Binding of minibinder variants to an MbtH-like protein

The target is a bacterial MbtH-like domain-containing protein.

Target sequence: MSGFLSDDETYPCRVVVNDEEQYSLWPLDRDVPDGWRDGGFQGPRRDCLAYIDETWVDMRPKSVRTS

Starting binder sequence: PSPHEREAERYRRKLERLARTAERASPEQMVPHAILFYELVLIAKRKGLLSKKELRKLIEEFVGVVERRASKEFIEGDEDLKETLEQLKRIAAQ

This is the structural model for those sequences.
């Protein structure tokens, strides 16, 4: 984990998403954590963060949002 | 406000919202949220968007949420969460 916990913009990551449609990033070379699934994007950390910023606009959990 | 100030406020709001998100999450859900929080802190620090005092306040709020909602046993047993919290505390202590 320590190499991943850095500001290296090129570190290979994936976007992960939970059942509340909340997003984060995860190391590409590790299994997605329990309760999270593949979020439809992988690439350098910079691009994963940009994807999250563009995709997760309403940061409230899905269960409290109006659908 | 200047473009720099607008970006700083955007980051402050994201960090605050992540603390609120973690408030409603199970301990297992917190690990990726803590990682995203940490990465946004690093960017805000590197870009000079938030002062040391502002970062400390935001970090202490988030860490406080995690430590209230996850048991000591859970945190010690999840190396990702443990390391992330340790790194956040180090930044807050600077």
């Amino acid at each position: 984990m320590s190499g991943f916990l850095s500001d290296d913009e090129t570190y290979p990551c994936r976007v992960v998403v939970n059942d509340e449609e909340q997003y984060s990033l995860w190391p590409l070379d590790r299994d997605v954590p329990d309760g999270w699934r593949d979020g439809g994007f992988q690439g350098p950390r910079r691009d994963c963060l940009a994807y999250i910023d563009e995709t997760w606009v309403d940061m409230r959990p899905k269960s409290v949002r109006t659908s | 406000p200047s473009p720099h100030e607008r970006e700083a406020e955007r980051y402050r709001r994201k960090l605050e919202r992540l603390a609120r998100t973690a408030e409603r999450a199970s301990p297992e859900q917190m690990v990726p949220h803590a990682i995203l929080f940490y990465e946004l802190v690093l960017i805000a620090k590197r870009k000079g968007l938030l002062s040391k005092k502002e970062l400390r306040k935001l970090i202490e709020e988030f860490v406080g949420v995690v430590e209230r909602r996850a048991s000591k046993e859970f945190i010690e047993g999840d190396e990702d969460l443990k390391e992330t919290l340790e790194q956040l505390k180090r930044i807050a202590a600077q």

Every structure and every effect on binding here is a computer model's prediction, not a measurement.

1. The starting design is the first baseline. Its Glu83, in helix 5, rests against target Ser2 and Leu5. With E83D, does the binder become less sticky toward the target? Prediction: No, it is about equally sticky, and the baseline stays. The shorter Asp83 only grazes target Met1, Ser2 and Leu5, suggesting that close packing here contributes little.

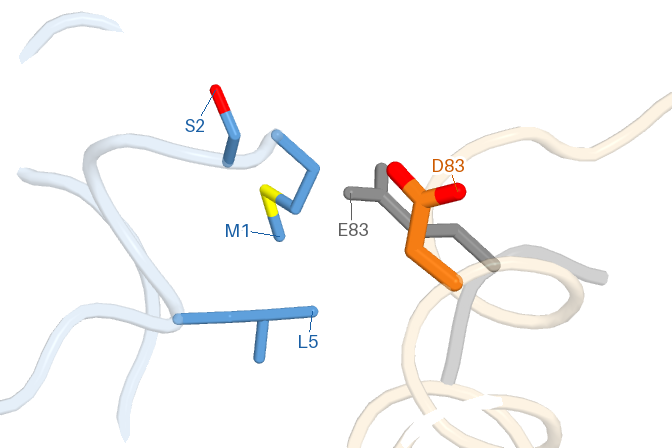
E83D is shown with the old side chain in gray, the new one in orange, and target Met1, Ser2 and Leu5 in blue. In every panel, a dashed line is a polar contact in that particular model; only those that persist from model to model count as bonds in the text.

2. Binder His33, in helix 2, lies against target Gln22 and Trp36. What is H33L likely to do to binding? Prediction: Likely nothing, so His33 stays. Leucine keeps the contact with target Trp36 but loses Gln22, so neither that lost contact nor the histidine ring seems essential.

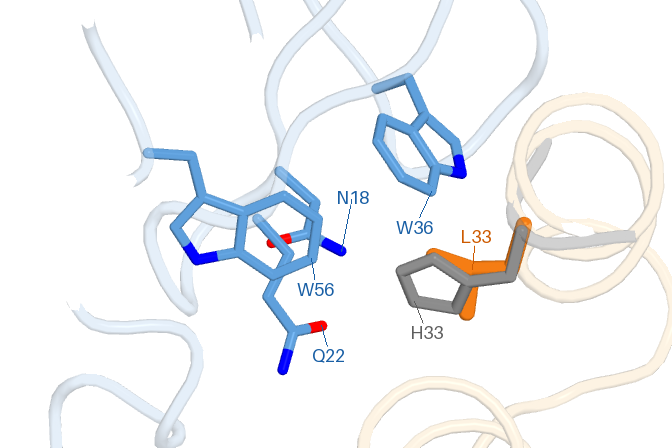
H33L is shown with target Asn18, Gln22, Trp36 and Trp56.

3. Binder Glu39, in helix 2, forms a salt bridge with target Arg45 and a hydrogen bond to the backbone of target Ser6. Does E39Q damage binding? Prediction: It doesn't; binding is stable, and the baseline is unchanged. Neutral Gln39 gives up both interactions but hydrogen-bonds to target Arg45 and lies against Arg45 and Leu49, which may compensate.

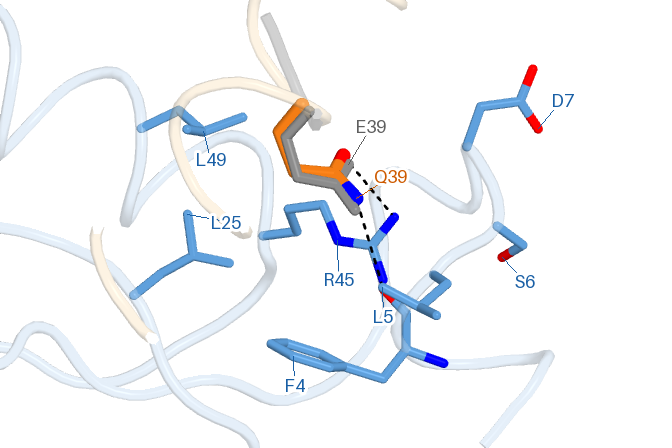
E39Q is shown with target residues including Ser6, Arg45 and Leu49.

4. E83T puts a short, branched side chain where binder Glu83 meets target Ser2 and Leu5. Does the binder lose any grip? Prediction: No, it holds about as well, and Glu83 remains. Threonine touches only target Leu5, so the contact with Ser2 appears dispensable.

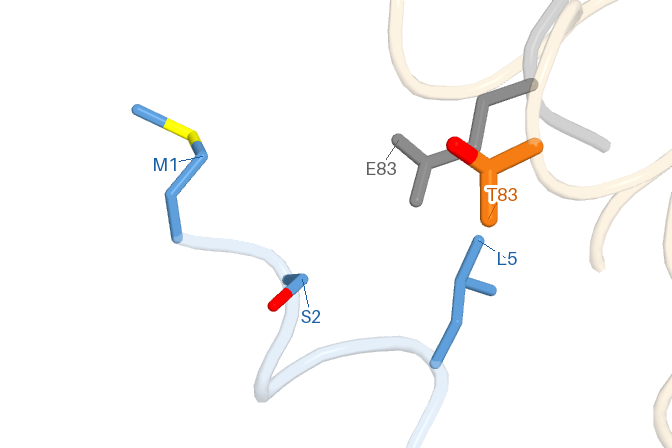
E83T is shown with target Met1, Ser2 and Leu5.

5. E83M replaces the same binder glutamate, beside target Ser2 and Leu5, with a flexible hydrophobic residue. What is its likely effect on binding? Prediction: Little or none, and the baseline stands. Met83 merely brushes target Met1 and Leu5, probably burying too little surface to help.

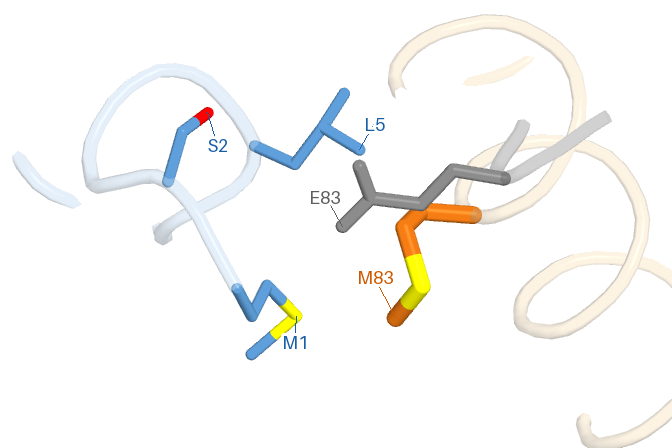
E83M is shown with target Met1, Ser2 and Leu5.

6. Binder Leu18, in helix 1, nestles against target Trp56 and Met59. Does L18V damage binding? Prediction: It does; binding suffers, so Leu18 is kept. Val18 has only a glancing contact with target Trp56, and binder His33 loses touch with target Gln22. Although new contacts appear elsewhere, valine seems too short to fill this hydrophobic patch.

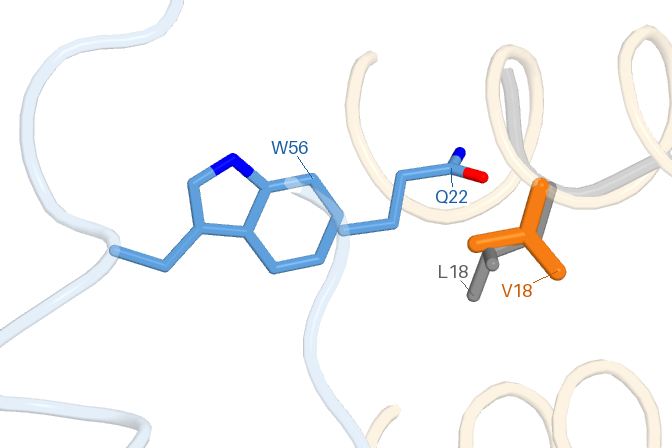
L18V is shown with target Gln22 and Trp56, the old binder overlaid on the new pose.

7. E83S trims binder Glu83, which touches target Ser2 and Leu5, to a small polar residue. Is the binder less sticky? Prediction: No, it is about as sticky, and the baseline holds. Ser83 scarcely reaches target Leu5, again implying that length matters little here.

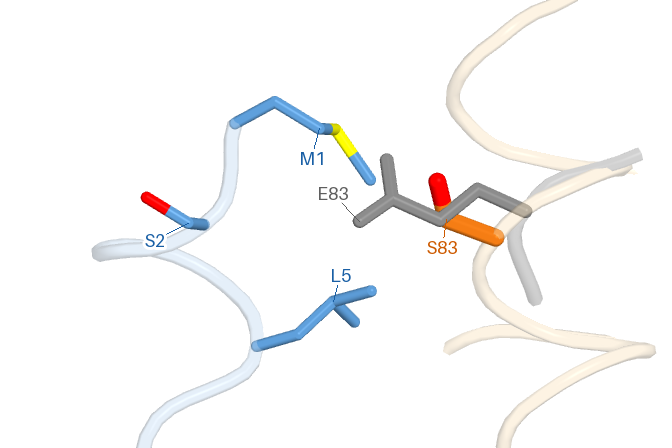
E83S is shown with target Met1, Ser2 and Leu5.

8. Binder Lys14, in helix 1, forms a salt bridge with target Asp53. What is K14E likely to do to binding? Prediction: Likely diminish it greatly, so Lys14 stays. The bridge disappears and the binder shifts, leaving Glu14 against target Trp56 and Met59. Reversing the charge probably turns attraction to target Asp53 into repulsion.

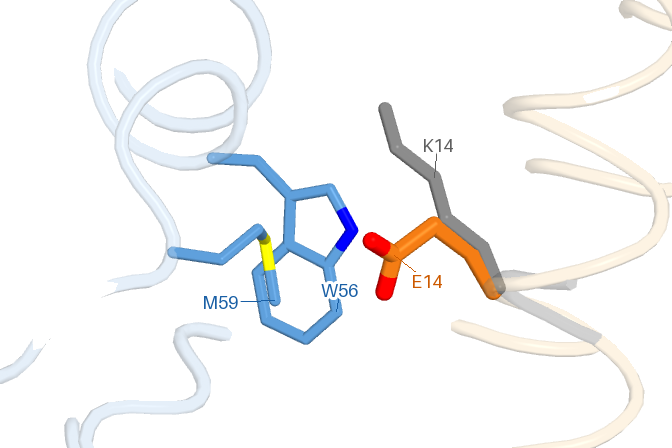
K14E is shown with target Trp56 and Met59, the old binder overlaid on the new pose.

9. Binder Pro32, in helix 2, sits against target Trp26 and Trp36, while its backbone hydrogen-bonds to target Ser24. Does P32D harm binding? Prediction: It does; binding suffers badly, and the mutation is dropped. The binder docks differently, with Asp32 touching target Trp26 and Pro33 and forming a salt bridge with target Arg30. A carboxylate is costly to bury among aromatic rings, which may explain the rearrangement.

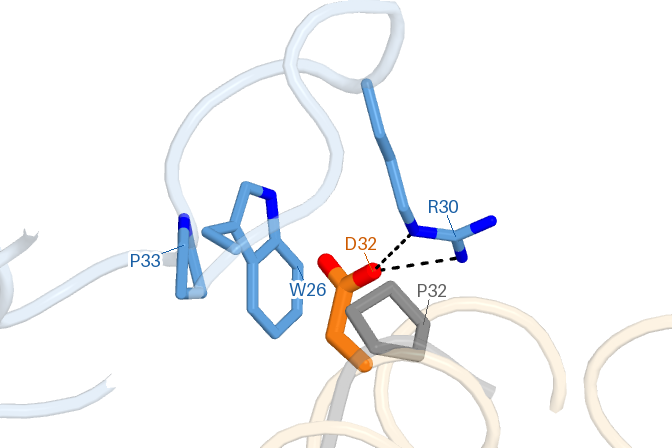
P32D is shown with target Trp26, Arg30 and Pro33, the old binder overlaid on the new pose.

10. E83K reverses the charge of binder Glu83, next to target Ser2 and Leu5. Does the binder become less sticky? Prediction: No, it is much the same, and the baseline is retained. Lys83 only skims target Met1 and Leu5. Charge probably matters little because the glutamate has no salt bridge with the target to lose.

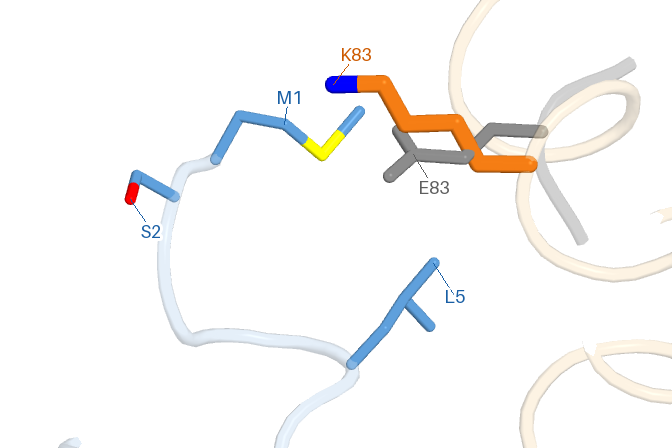
E83K is shown with target Met1, Ser2 and Leu5.

11. Binder Asp80, in helix 5, touches target Met1 and forms a salt bridge with target Arg30. How is D80W likely to affect binding? Prediction: Hardly at all, so Asp80 stays. The tryptophan spreads over target Met1, Phe4, Pro27 and Arg30, while binder Leu36 loses contact with target Ser24. The added packing may roughly offset the lost interactions.

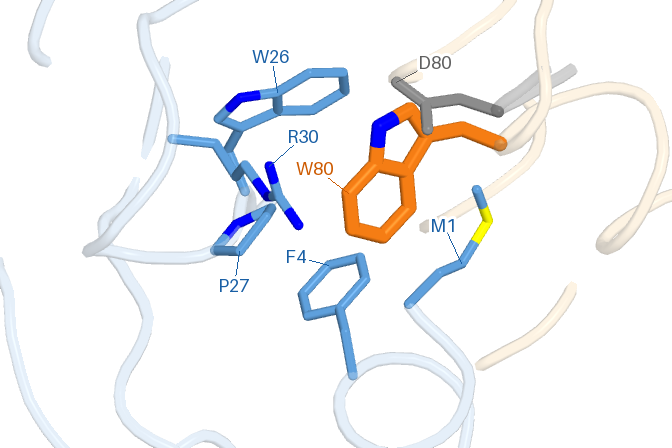
D80W is shown with target Met1, Phe4, Trp26, Pro27 and Arg30.

12. Binder Leu36, in helix 2, presses against target Ser24, Leu25, Ile52 and Trp56. Does L36Y damage binding? Prediction: It doesn't; binding improves, and this variant becomes the baseline. Tyr36 trades target Leu25 for Leu49 and keeps the other neighbors. Binder Tyr38 and Glu83 also gain hydrogen bonds to the target backbone at Leu5 and Ser2, respectively. A larger, hydroxyl-bearing ring may fit this mostly hydrophobic surface better.

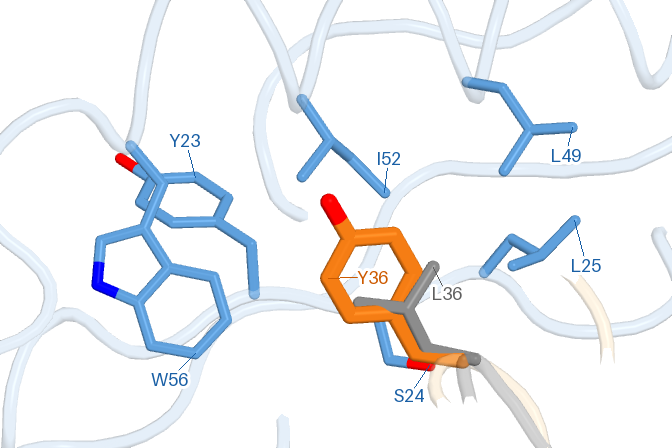
L36Y is shown with target Tyr23, Ser24, Leu25, Leu49, Ile52 and Trp56.

13. In the L36Y baseline, binder Pro32 still meets target Trp26 and Trp36, with its backbone hydrogen-bonded to target Ser24. With P32F, is the binder less sticky? Prediction: No, it becomes stickier, making L36Y+P32F the baseline. Phe32 preserves those interactions and also reaches target Val16 and Pro33. Its ring seems to cover the aromatic patch more fully, even though binder Val31 loses contact with target Trp26.

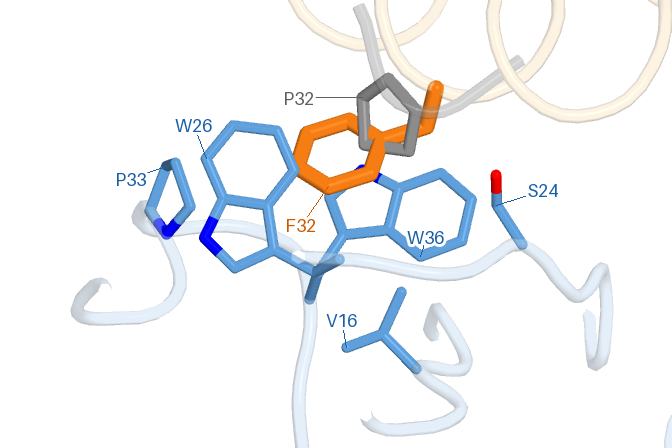
P32F is shown with target Val16, Ser24, Trp26, Pro33 and Trp36.

14. Binder Arg10, in helix 1, forms a salt bridge with target Asp53. What is R10N likely to do to binding? Prediction: Likely diminish it, so Arg10 is kept. Short, neutral Asn10 makes no lasting contact with the target. Binder Lys14 alone apparently cannot make up for the missing bridge.

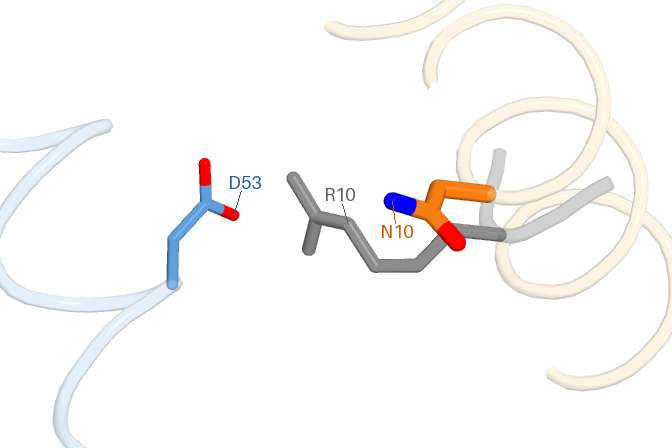
R10N is shown with target Asp53.

15. Binder Tyr36 lies against target Ser24, Leu49, Ile52 and Trp56. Does Y36F, which removes its hydroxyl, damage binding? Prediction: It does; binding suffers, and Tyr36 stays. Phe36 touches the same target residues. The hydroxyl therefore seems to matter, but the contacts do not explain why.

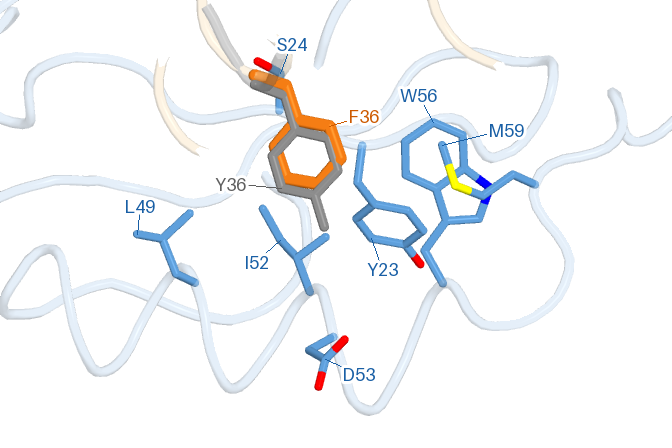
Y36F is shown with target Tyr23, Ser24, Leu49, Ile52, Asp53, Trp56 and Met59.

16. Binder Tyr38, in helix 2, leans on target Leu5 and hydrogen-bonds to its backbone. Does Y38R make the binder less sticky? Prediction: No, it becomes stickier, and Y38R joins the baseline. Arg38 keeps both interactions and adds a hydrogen bond to the backbone of target Ser6, while binder Gln87 gains one to the backbone of target Leu5. Arginine's reach and hydrogen-bond donors likely suit this loop, outweighing any repulsion from nearby target Arg45.

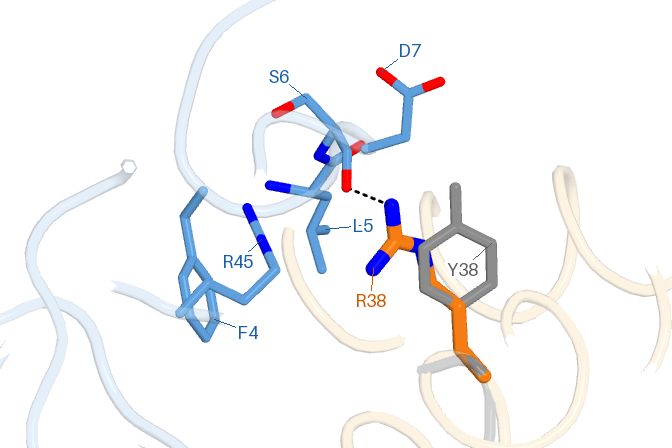
Y38R is shown with target Phe4, Leu5, Ser6, Asp7 and Arg45.

17. Binder Gln29, in helix 2, touches target Trp36 and hydrogen-bonds to target Asn18 and the backbone of target Gly35. What is Q29N likely to do to binding? Prediction: Likely nothing, so Gln29 remains. The shorter Asn29 loses those bonds but stays against target Trp36 and hydrogen-bonds to it, apparently an even exchange.

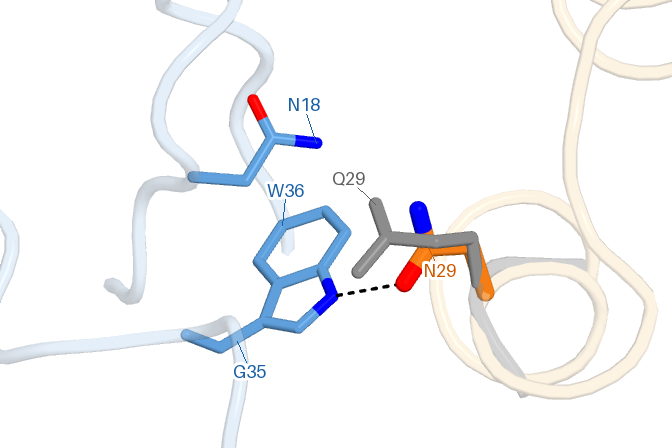
Q29N is shown with target Asn18, Gly35 and Trp36.

The best design in the series is L36Y+P32F+Y38R. It is predicted to bind far better than the start, and its interface is modelled with confidence.

Final binder sequence: PSPHEREAERYRRKLERLARTAERASPEQMVFHAIYFRELVLIAKRKGLLSKKELRKLIEEFVGVVERRASKEFIEGDEDLKETLEQLKRIAAQ

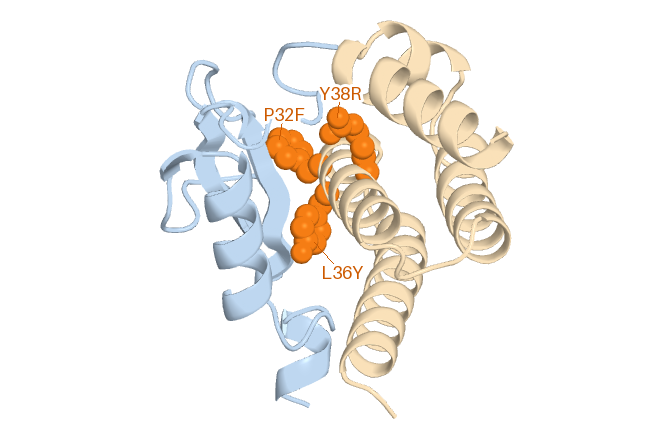
The final complex is shown with the target in pale blue, the binder in pale orange, and the side chains of L36Y+P32F+Y38R as orange spheres.

For this target, the predictions favor a binder anchored by helices 1 and 2. On helix 2, they favor phenylalanine at position 32 against target Trp26 and Trp36, tyrosine at 36 against target Leu49, Ile52 and Trp56, and arginine at 38 to hydrogen-bond with the target backbone at Leu5 and Ser6. On helix 1, they favor long, positive side chains at 10 and 14 facing target Asp53, and leucine at 18 to reach target Trp56 and Met59.

Binder position 83 tolerates varied size and charge with no predicted gain, and positions 29, 33, 39 and 80 each tolerate the one alternative tried. The mutations to avoid most are those placing an acidic residue at binder position 14 or 32. Shortening binder Leu18, neutralizing Arg10 with asparagine, or removing the hydroxyl of Tyr36 is also expected to weaken binding.